Side-Chain Swaps in a Minibinder for Ribosomal Protein eS24

A lone histidine sits on a helix of small ribosomal subunit protein eS24 from the TACK group of archaea, near a strand rich in isoleucine and basic residues. A 68-residue minibinder is modelled against this surface.

Target: MNILSMEKRENKLLNRVEVIARVGFPGGTPKRAEIREEISKRLGKPVDLVFIRKIITEYGKREALVTATVYNRKEDALKFEPAHIIKRNEKGKEESK

Starting binder: GNYNMSKEDQESLLADYGENAYEVLRQVKGDIEKFRAMIARRFDLEDEEIEFMVDVFEREYLPEYRRQ

Predicted structure:
Amino acid sequence: MNILSMEKRENKLLNRVEVIARVGFPGGTPKRAEIREEISKRLGKPVDLVFIRKIITEYGKREALVTATVYNRKEDALKFEPAHIIKRNEKGKEESK
Amino acid sequence: GNYNMSKEDQESLLADYGENAYEVLRQVKGDIEKFRAMIARRFDLEDEEIEFMVDVFEREYLPEYRRQ
């Protein structure tokens, strides 16, 4: 899969970067864990600081709309990221095994 | 059924996906079963989250859509 575009907005109040990305996939729909890793690589941040908020697939275009939050510190992620988002991103790791 | 989500988590889910879900409702011209099928296929959500979205949209947004 490839990141086709990425918009980044710094949120200094919450000490995080808010990401809107479009990802292309030549094969099957990418998994949450795969998208999380690709954003981690693009931004040079540990994967544990990257939280996927939504993934919406557009099958006709072989693209997905992705939004994520990327924190500078894990303390801030645990403080500000909604519990259901943290849980969903942890579940994606388990499914990749 | 009961949703295994807090009220805060439900509101956060709507904040993240609500606008996109409304666009899907327009695409299927208010057909709630087509809406369910499409968001289940396109959105990376658990089955319980999908049913929550369907329930909310059928009760709170579908009447407004039909008035347009």

Every statement about binding comes from a prediction, and the structures too are computed rather than measured. Each candidate carries swaps in the template, the best binder so far, and is compared with it. Swapped residues always belong to the binder.

Candidate 1. Phe43 to Trp and Glu46 to His are evaluated together, and the binder is predicted to bind far more weakly than the template. In the template, these loop residues pack against target Ile56 and form a salt bridge with target Lys91, respectively. The candidate has no reliable pose, so crowding by the larger ring and loss of the charge are only possible explanations.

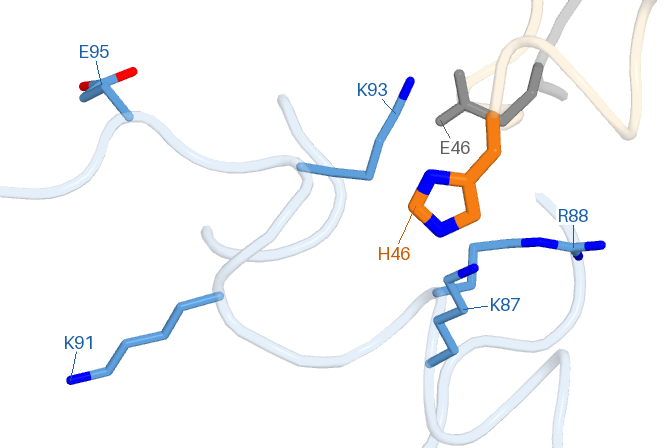
Glu46 to His near target Arg88, Lys91 and Glu95, with the old side chain gray, the new one orange and target residues blue. Dashes in these pictures mark polar contacts in a single prediction; the text counts only contacts that most of the models share.

Candidate 2. With Arg41 to Met and Arg42 to Gln in helix 2, the modelled binder underperforms the template. Met41 still rests on target Tyr59 but loses a backbone hydrogen bond. Gln42 keeps the main-chain pairing with target Thr57, while losing a second bond to that backbone and the salt bridge to target Glu58. These polar losses plausibly account for the decline.

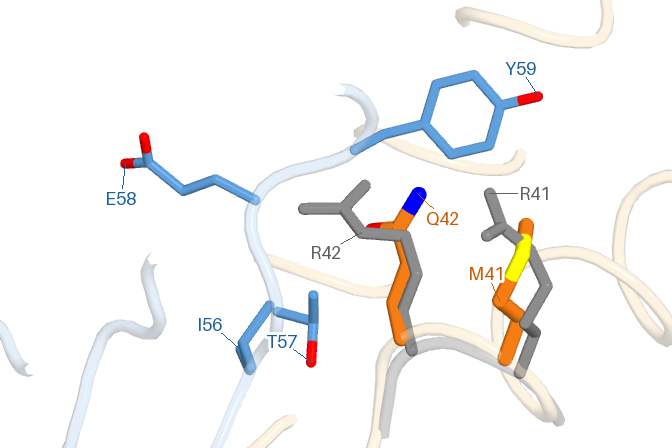
Arg42 to Gln and Arg41 to Met beside target Thr57, Glu58 and Tyr59.

Candidate 3. For the binder carrying Asp16 to Ser and Tyr17 to Asp, predicted association is strongly disfavored. In helix 1, Asp16 pairs with target Arg53, while Tyr17 lies against target Lys54 and Ile56 and hydrogen-bonds to the Ile55 backbone. No dependable pose emerges, perhaps because the shorter side chains leave this strand uncovered.

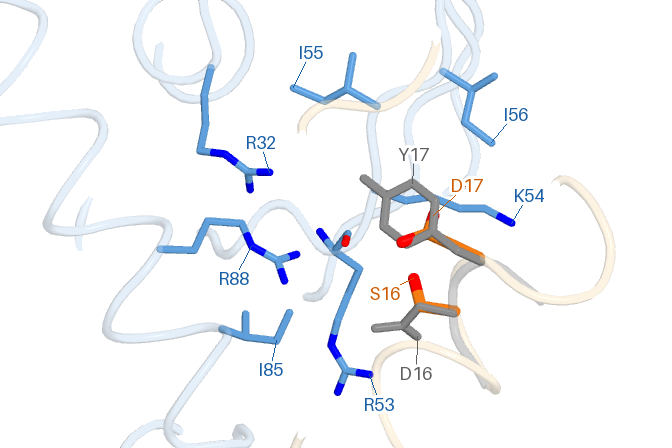
Tyr17 to Asp and Asp16 to Ser, overlaid on the template pose near target Arg53, Lys54 and Ile56.

Candidate 4. The predicted consequence of Phe43 to Leu and Glu46 to Asn is greatly weakened binding. The model cannot place the binder with confidence. Leucine is hydrophobic but lacks the flat ring that meets target Ile56, and asparagine cannot form the salt bridge to target Lys91. Either swap could be responsible.

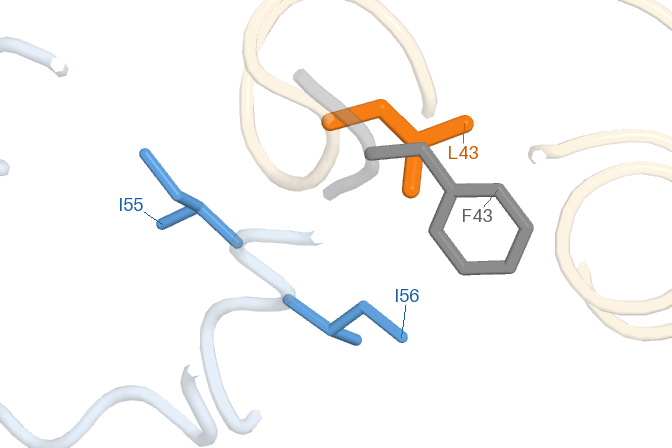
Phe43 to Leu beside target Ile55 and Ile56.

Candidate 5. Asp44 to Glu with Leu45 to Phe is predicted to reduce affinity sharply. Loop residue Asp44 forms a salt bridge with target Arg32 and pairs main chains with target Ile55, whereas Leu45 only grazes target Arg88. The pose becomes uncertain, suggesting that this loop tolerates added length or bulk poorly, even with its charge preserved.

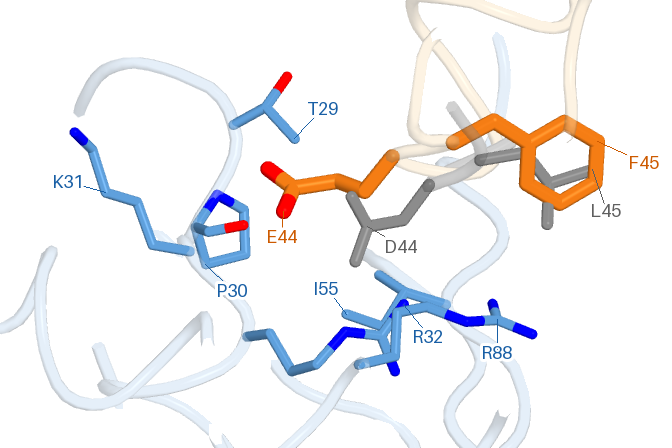
Asp44 to Glu and Leu45 to Phe near target Arg32, Ile55 and Arg88.

Candidate 6. Following Ser12 to Val and Glu33 to Ala, predicted binding is enhanced. Ser12 in helix 1 scarcely reaches target Pro82 and His84, but valine packs against both and against Ile85. Binder Arg42 also gains contact with target Ile56. Position 33 has no steady contact before or after, so the added nonpolar packing is the likelier cause, though the swaps are not tested separately. This candidate becomes the template.

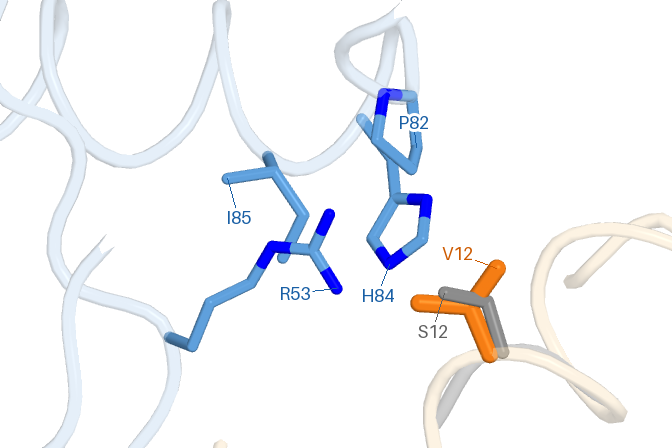
Ser12 to Val beside target Pro82, His84 and Ile85.

Candidate 7. Asn20 to Asp and Phe43 to Met are evaluated, and computed binding is far weaker than the template's. Asn20 in helix 1 hydrogen-bonds to target Lys54 and shares target Ile56 with Phe43. No credible pose remains. Aspartate should suit a neighboring lysine, so suspicion falls more on exchanging the rigid ring for flexible methionine.

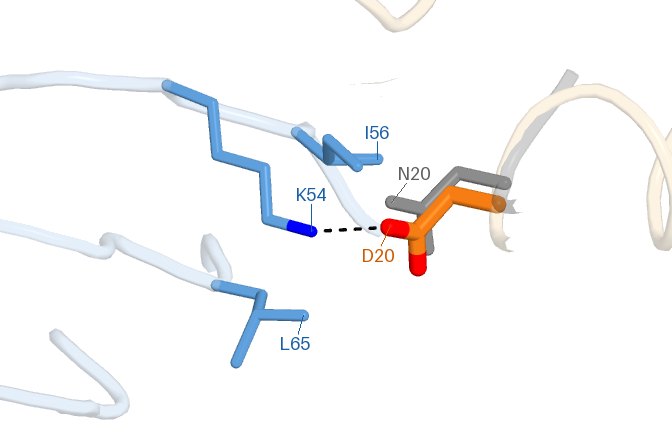
Asn20 to Asp near target Lys54, Ile56 and Leu65.

Candidate 8. With Asp9 to Ser and Tyr17 to Lys in place, the binder is expected to fall far short of the template. Asp9 in helix 1 touches and hydrogen-bonds to target His84, and serine may be too short to do so. Lysine replaces the tyrosine ring with a positive charge beside an already basic strand. Without a settled pose, these effects remain conjecture.

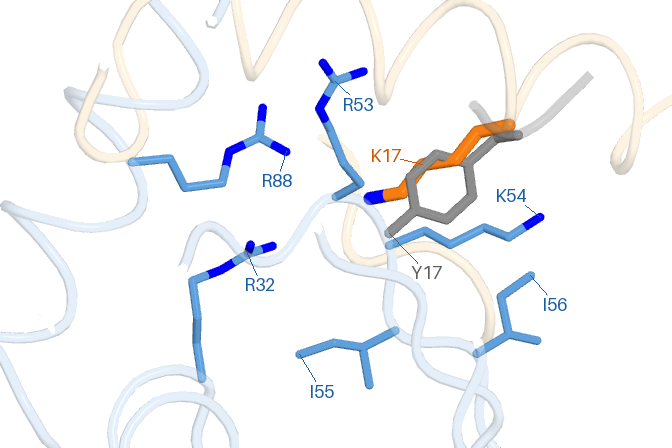
Tyr17 to Lys, overlaid on the template pose near target Lys54, Ile55 and Ile56.

Candidate 9. For the binder carrying Arg41 to Lys and Arg42 to Lys, modelled association is heavily disfavored. Lys41 stays on target Tyr59 and adds a backbone hydrogen bond. Lys42 retains the salt bridge to target Glu58 and most other contacts, losing only the side-chain bond to the target's Thr57 backbone. Arginine's branched hydrogen-bonding tip may matter, but the contacts do not explain so large a drop.

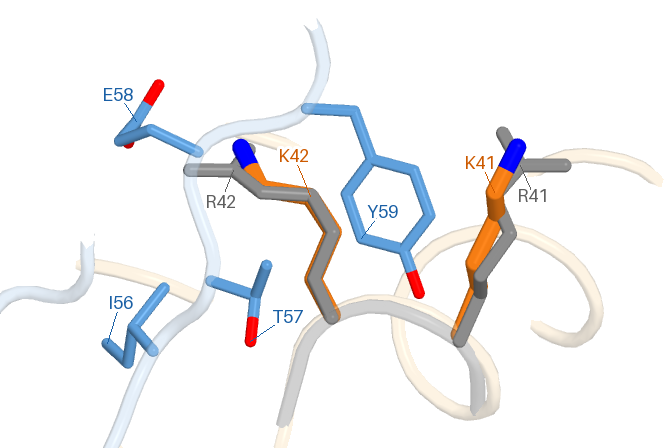
Arg42 to Lys and Arg41 to Lys beside target Thr57, Glu58 and Tyr59.

Candidate 10. The computed consequence of Asp9 to Ser and Tyr17 to Glu is much weaker binding, with no trustworthy pose. The contact with target His84 is again at risk. Neither charge has served at position 17, which suggests a need for tyrosine's ring and hydroxyl along the target strand, although a second swap accompanies each test.

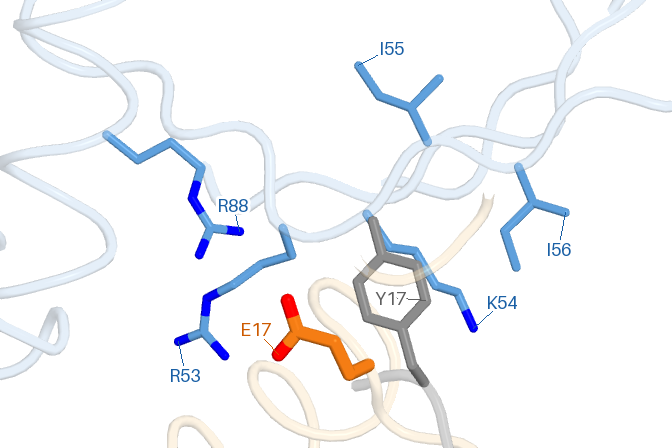
Tyr17 to Glu, overlaid on the template pose near target Lys54, Ile55 and Ile56.

Candidate 11. Ala40 to Lys with Phe43 to Asp is predicted to lower affinity greatly. Ala40 in helix 2 has no lasting target contact, whereas Phe43 covers target Ile56. The binder finds no convincing placement, probably because a carboxylate is a poor partner for that hydrocarbon side chain.

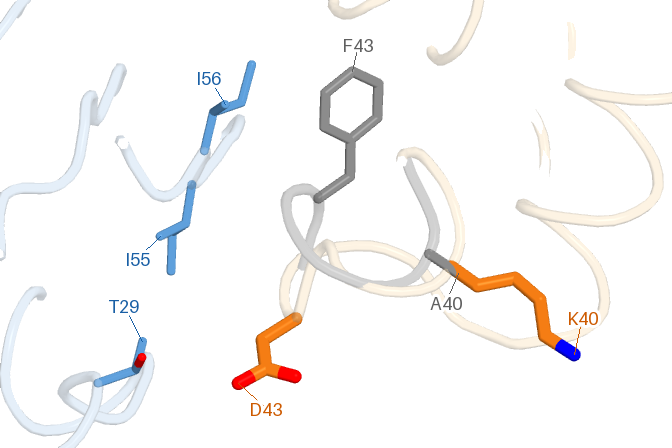
Phe43 to Asp and Ala40 to Lys, overlaid on the template pose near target Thr29, Ile55 and Ile56.

Candidate 12. Following Arg42 to His and Leu45 to Gly, predicted binding is much reduced, and the pose is unresolved. Histidine lacks the reach with which arginine spans target Ile56, Thr57 and Glu58. Glycine gives up only a glancing contact with target Arg88, but may loosen the binder's loop.

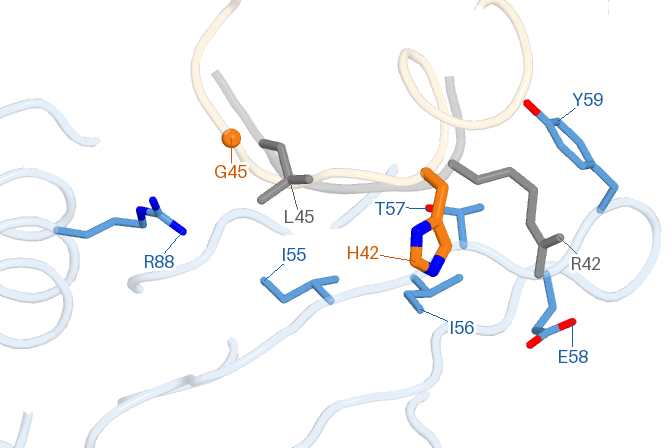
Arg42 to His and Leu45 to Gly, overlaid on the template pose near target Thr57, Glu58 and Arg88.

Candidate 13. Evaluated with Arg41 to Glu and Arg42 to Tyr, the binder is predicted to bind far more weakly. Glu41 loses contact with target Tyr59. Tyr42 packs on target Thr57 and Tyr59 and keeps the main-chain pairing, but gives up the Ile56 contact, the second Thr57 hydrogen bond and the Glu58 salt bridge. The new packing apparently cannot compensate.

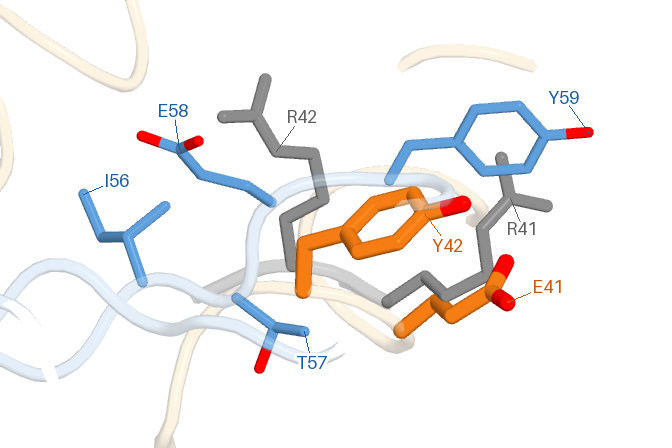
Arg42 to Tyr and Arg41 to Glu beside target Ile56, Thr57, Glu58 and Tyr59.

Candidate 14. With Asp16 to Tyr and Met38 to Val in place, the modelled binder underperforms the template. Tyr16 trades the salt bridge with target Arg53 for a hydrogen bond and adds packing on target Ile85. Position 38 in helix 2 makes no steady target contact in either form. The contacts give no clear cause, though the ring may fit awkwardly or valine may disturb the helix.

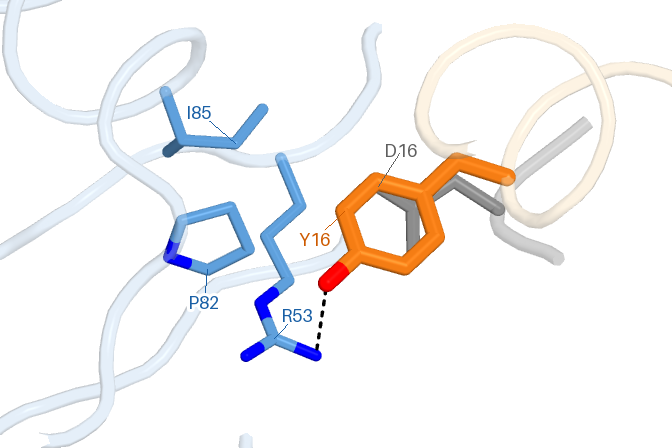
Asp16 to Tyr beside target Arg53, Pro82 and Ile85.

Candidate 15. For the binder carrying Arg42 to Val and Glu49 to Tyr, predicted association is strongly disfavored. Valine cannot supply arginine's side-chain bonds to target Thr57 and Glu58, and tyrosine removes the charge that links helix 3 to target Arg88. No reliable pose remains to distinguish these losses.

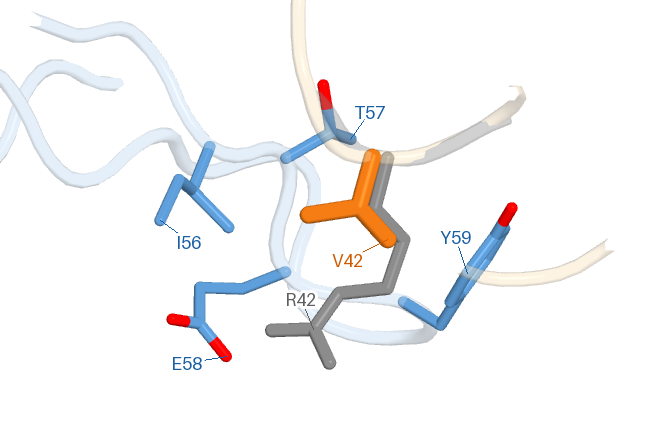
Arg42 to Val, overlaid on the template pose near target Ile56, Thr57 and Glu58.

Candidate 16. The expected consequence of Met38 to Val and Glu49 to Tyr is severely weakened binding, with an uncertain pose. Val38 was compatible with a defined pose in candidate 14, so losing the salt bridge between Glu49 and target Arg88 is the more plausible cause.

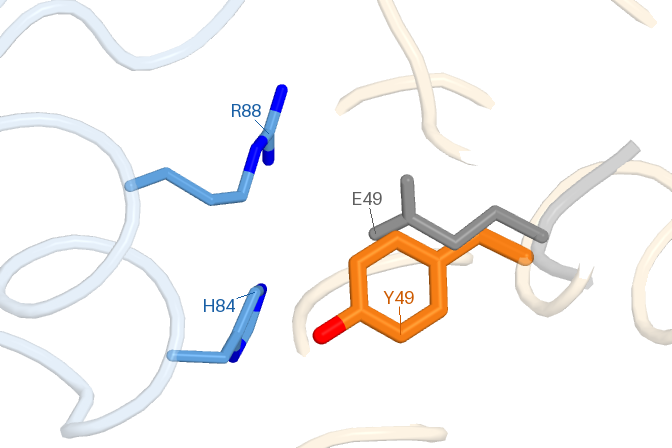
Glu49 to Tyr beside target His84 and Arg88.

Candidate 17. Asn20 to Asp with Phe52 to Met is predicted to enhance affinity. Asp20 turns the hydrogen bond with target Lys54 into a salt bridge while still touching target Ile56, and binder Leu13 gains packing on target His84. Position 52 in helix 3 stays off the interface, though it could act indirectly. The result also points toward Met43 as the difficulty in candidate 7. This candidate becomes the template.

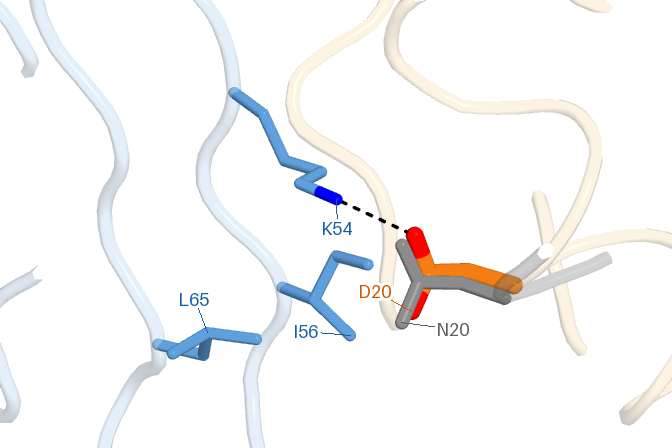
Asn20 to Asp near target Lys54, Ile56 and Leu65.

Candidate 18. Following Asp16 to Ile and Glu46 to Leu, computed binding is enhanced. Ile16 gives up the salt bridge but packs against target Arg53, Lys54 and Ile85, keeping the backbone hydrogen bond to Lys54. Glu46 by now only brushes target Arg32, whereas Leu46 packs on target Arg88 and Glu95. Binder Asp47 also gains contact with target Lys97. Charged residues have hydrocarbon stems, and covering them may explain the joint gain. Both swaps enter the template.

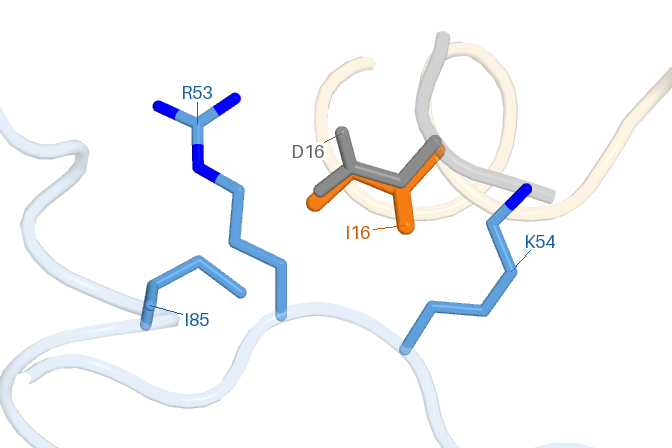
Asp16 to Ile beside target Arg53, Lys54 and Ile85.

Candidate 19. Asp44 to Ala and Leu46 to His are evaluated, and predicted binding is far weaker than the template's. Asp44 now bridges target Arg32 and Arg88, despite lying near the like charge of target Glu95. Alanine can form neither salt bridge, and histidine is more polar than the leucine it replaces. Either change could explain why no dependable pose emerges.

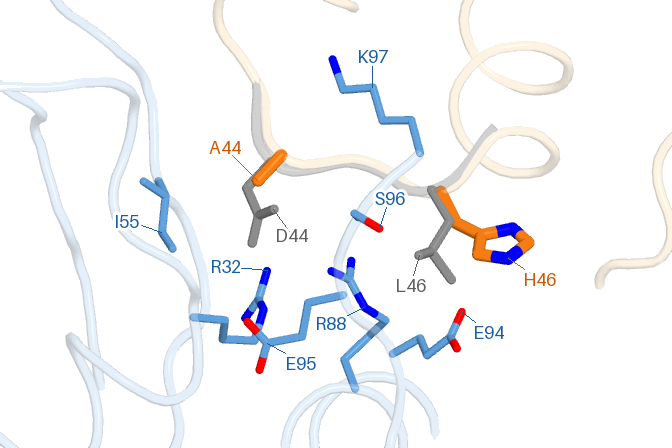
Asp44 to Ala and Leu46 to His, overlaid on the template pose near target Arg32, Arg88 and Glu95.

The best design is candidate 18, which combines Ser12 to Val, Asp16 to Ile, Asn20 to Asp, Glu33 to Ala, Glu46 to Leu and Phe52 to Met. It has a confidently modelled interface and is predicted to bind far better than the starting binder.

Final binder: GNYNMSKEDQEVLLAIYGEDAYEVLRQVKGDIAKFRAMIARRFDLLDEEIEMMVDVFEREYLPEYRRQ

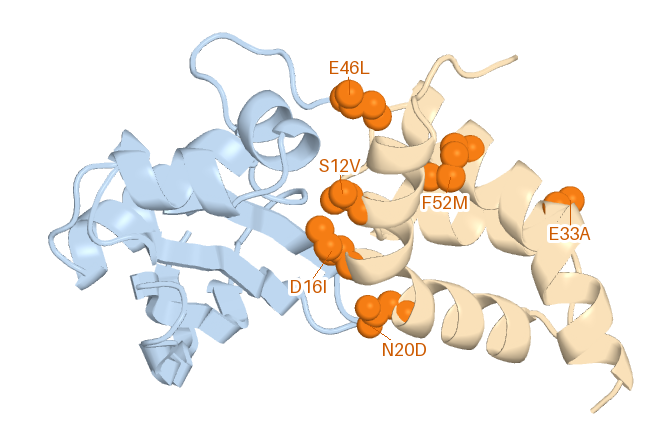
The final complex, with the target pale blue, the binder pale orange and side chains that differ from the start as orange spheres.

The predictions favor a binder that covers the target strand from Arg53 to Thr57 and the neighboring His84 helix. Binder Tyr17 and Phe43 supply aromatic rings against target Ile56, and Arg42 and Asp44 pair with the strand's backbone, arginine adding a side-chain hydrogen bond. Branched aliphatic residues suit binder positions 12, 16 and 46, covering target Pro82, Ile85 and the stems of charged residues, while Asp9 and Leu13 meet target His84. Carboxylates at binder positions 20, 44 and 49 complement target Lys54, Arg32 and Arg88.

Because swaps come in pairs, individual preferences remain inferences. On that footing, the predictions argue against charge at position 17, against replacing Arg42, Phe43 or Asp44 even with similar residues, and against tyrosine at position 16 or 49.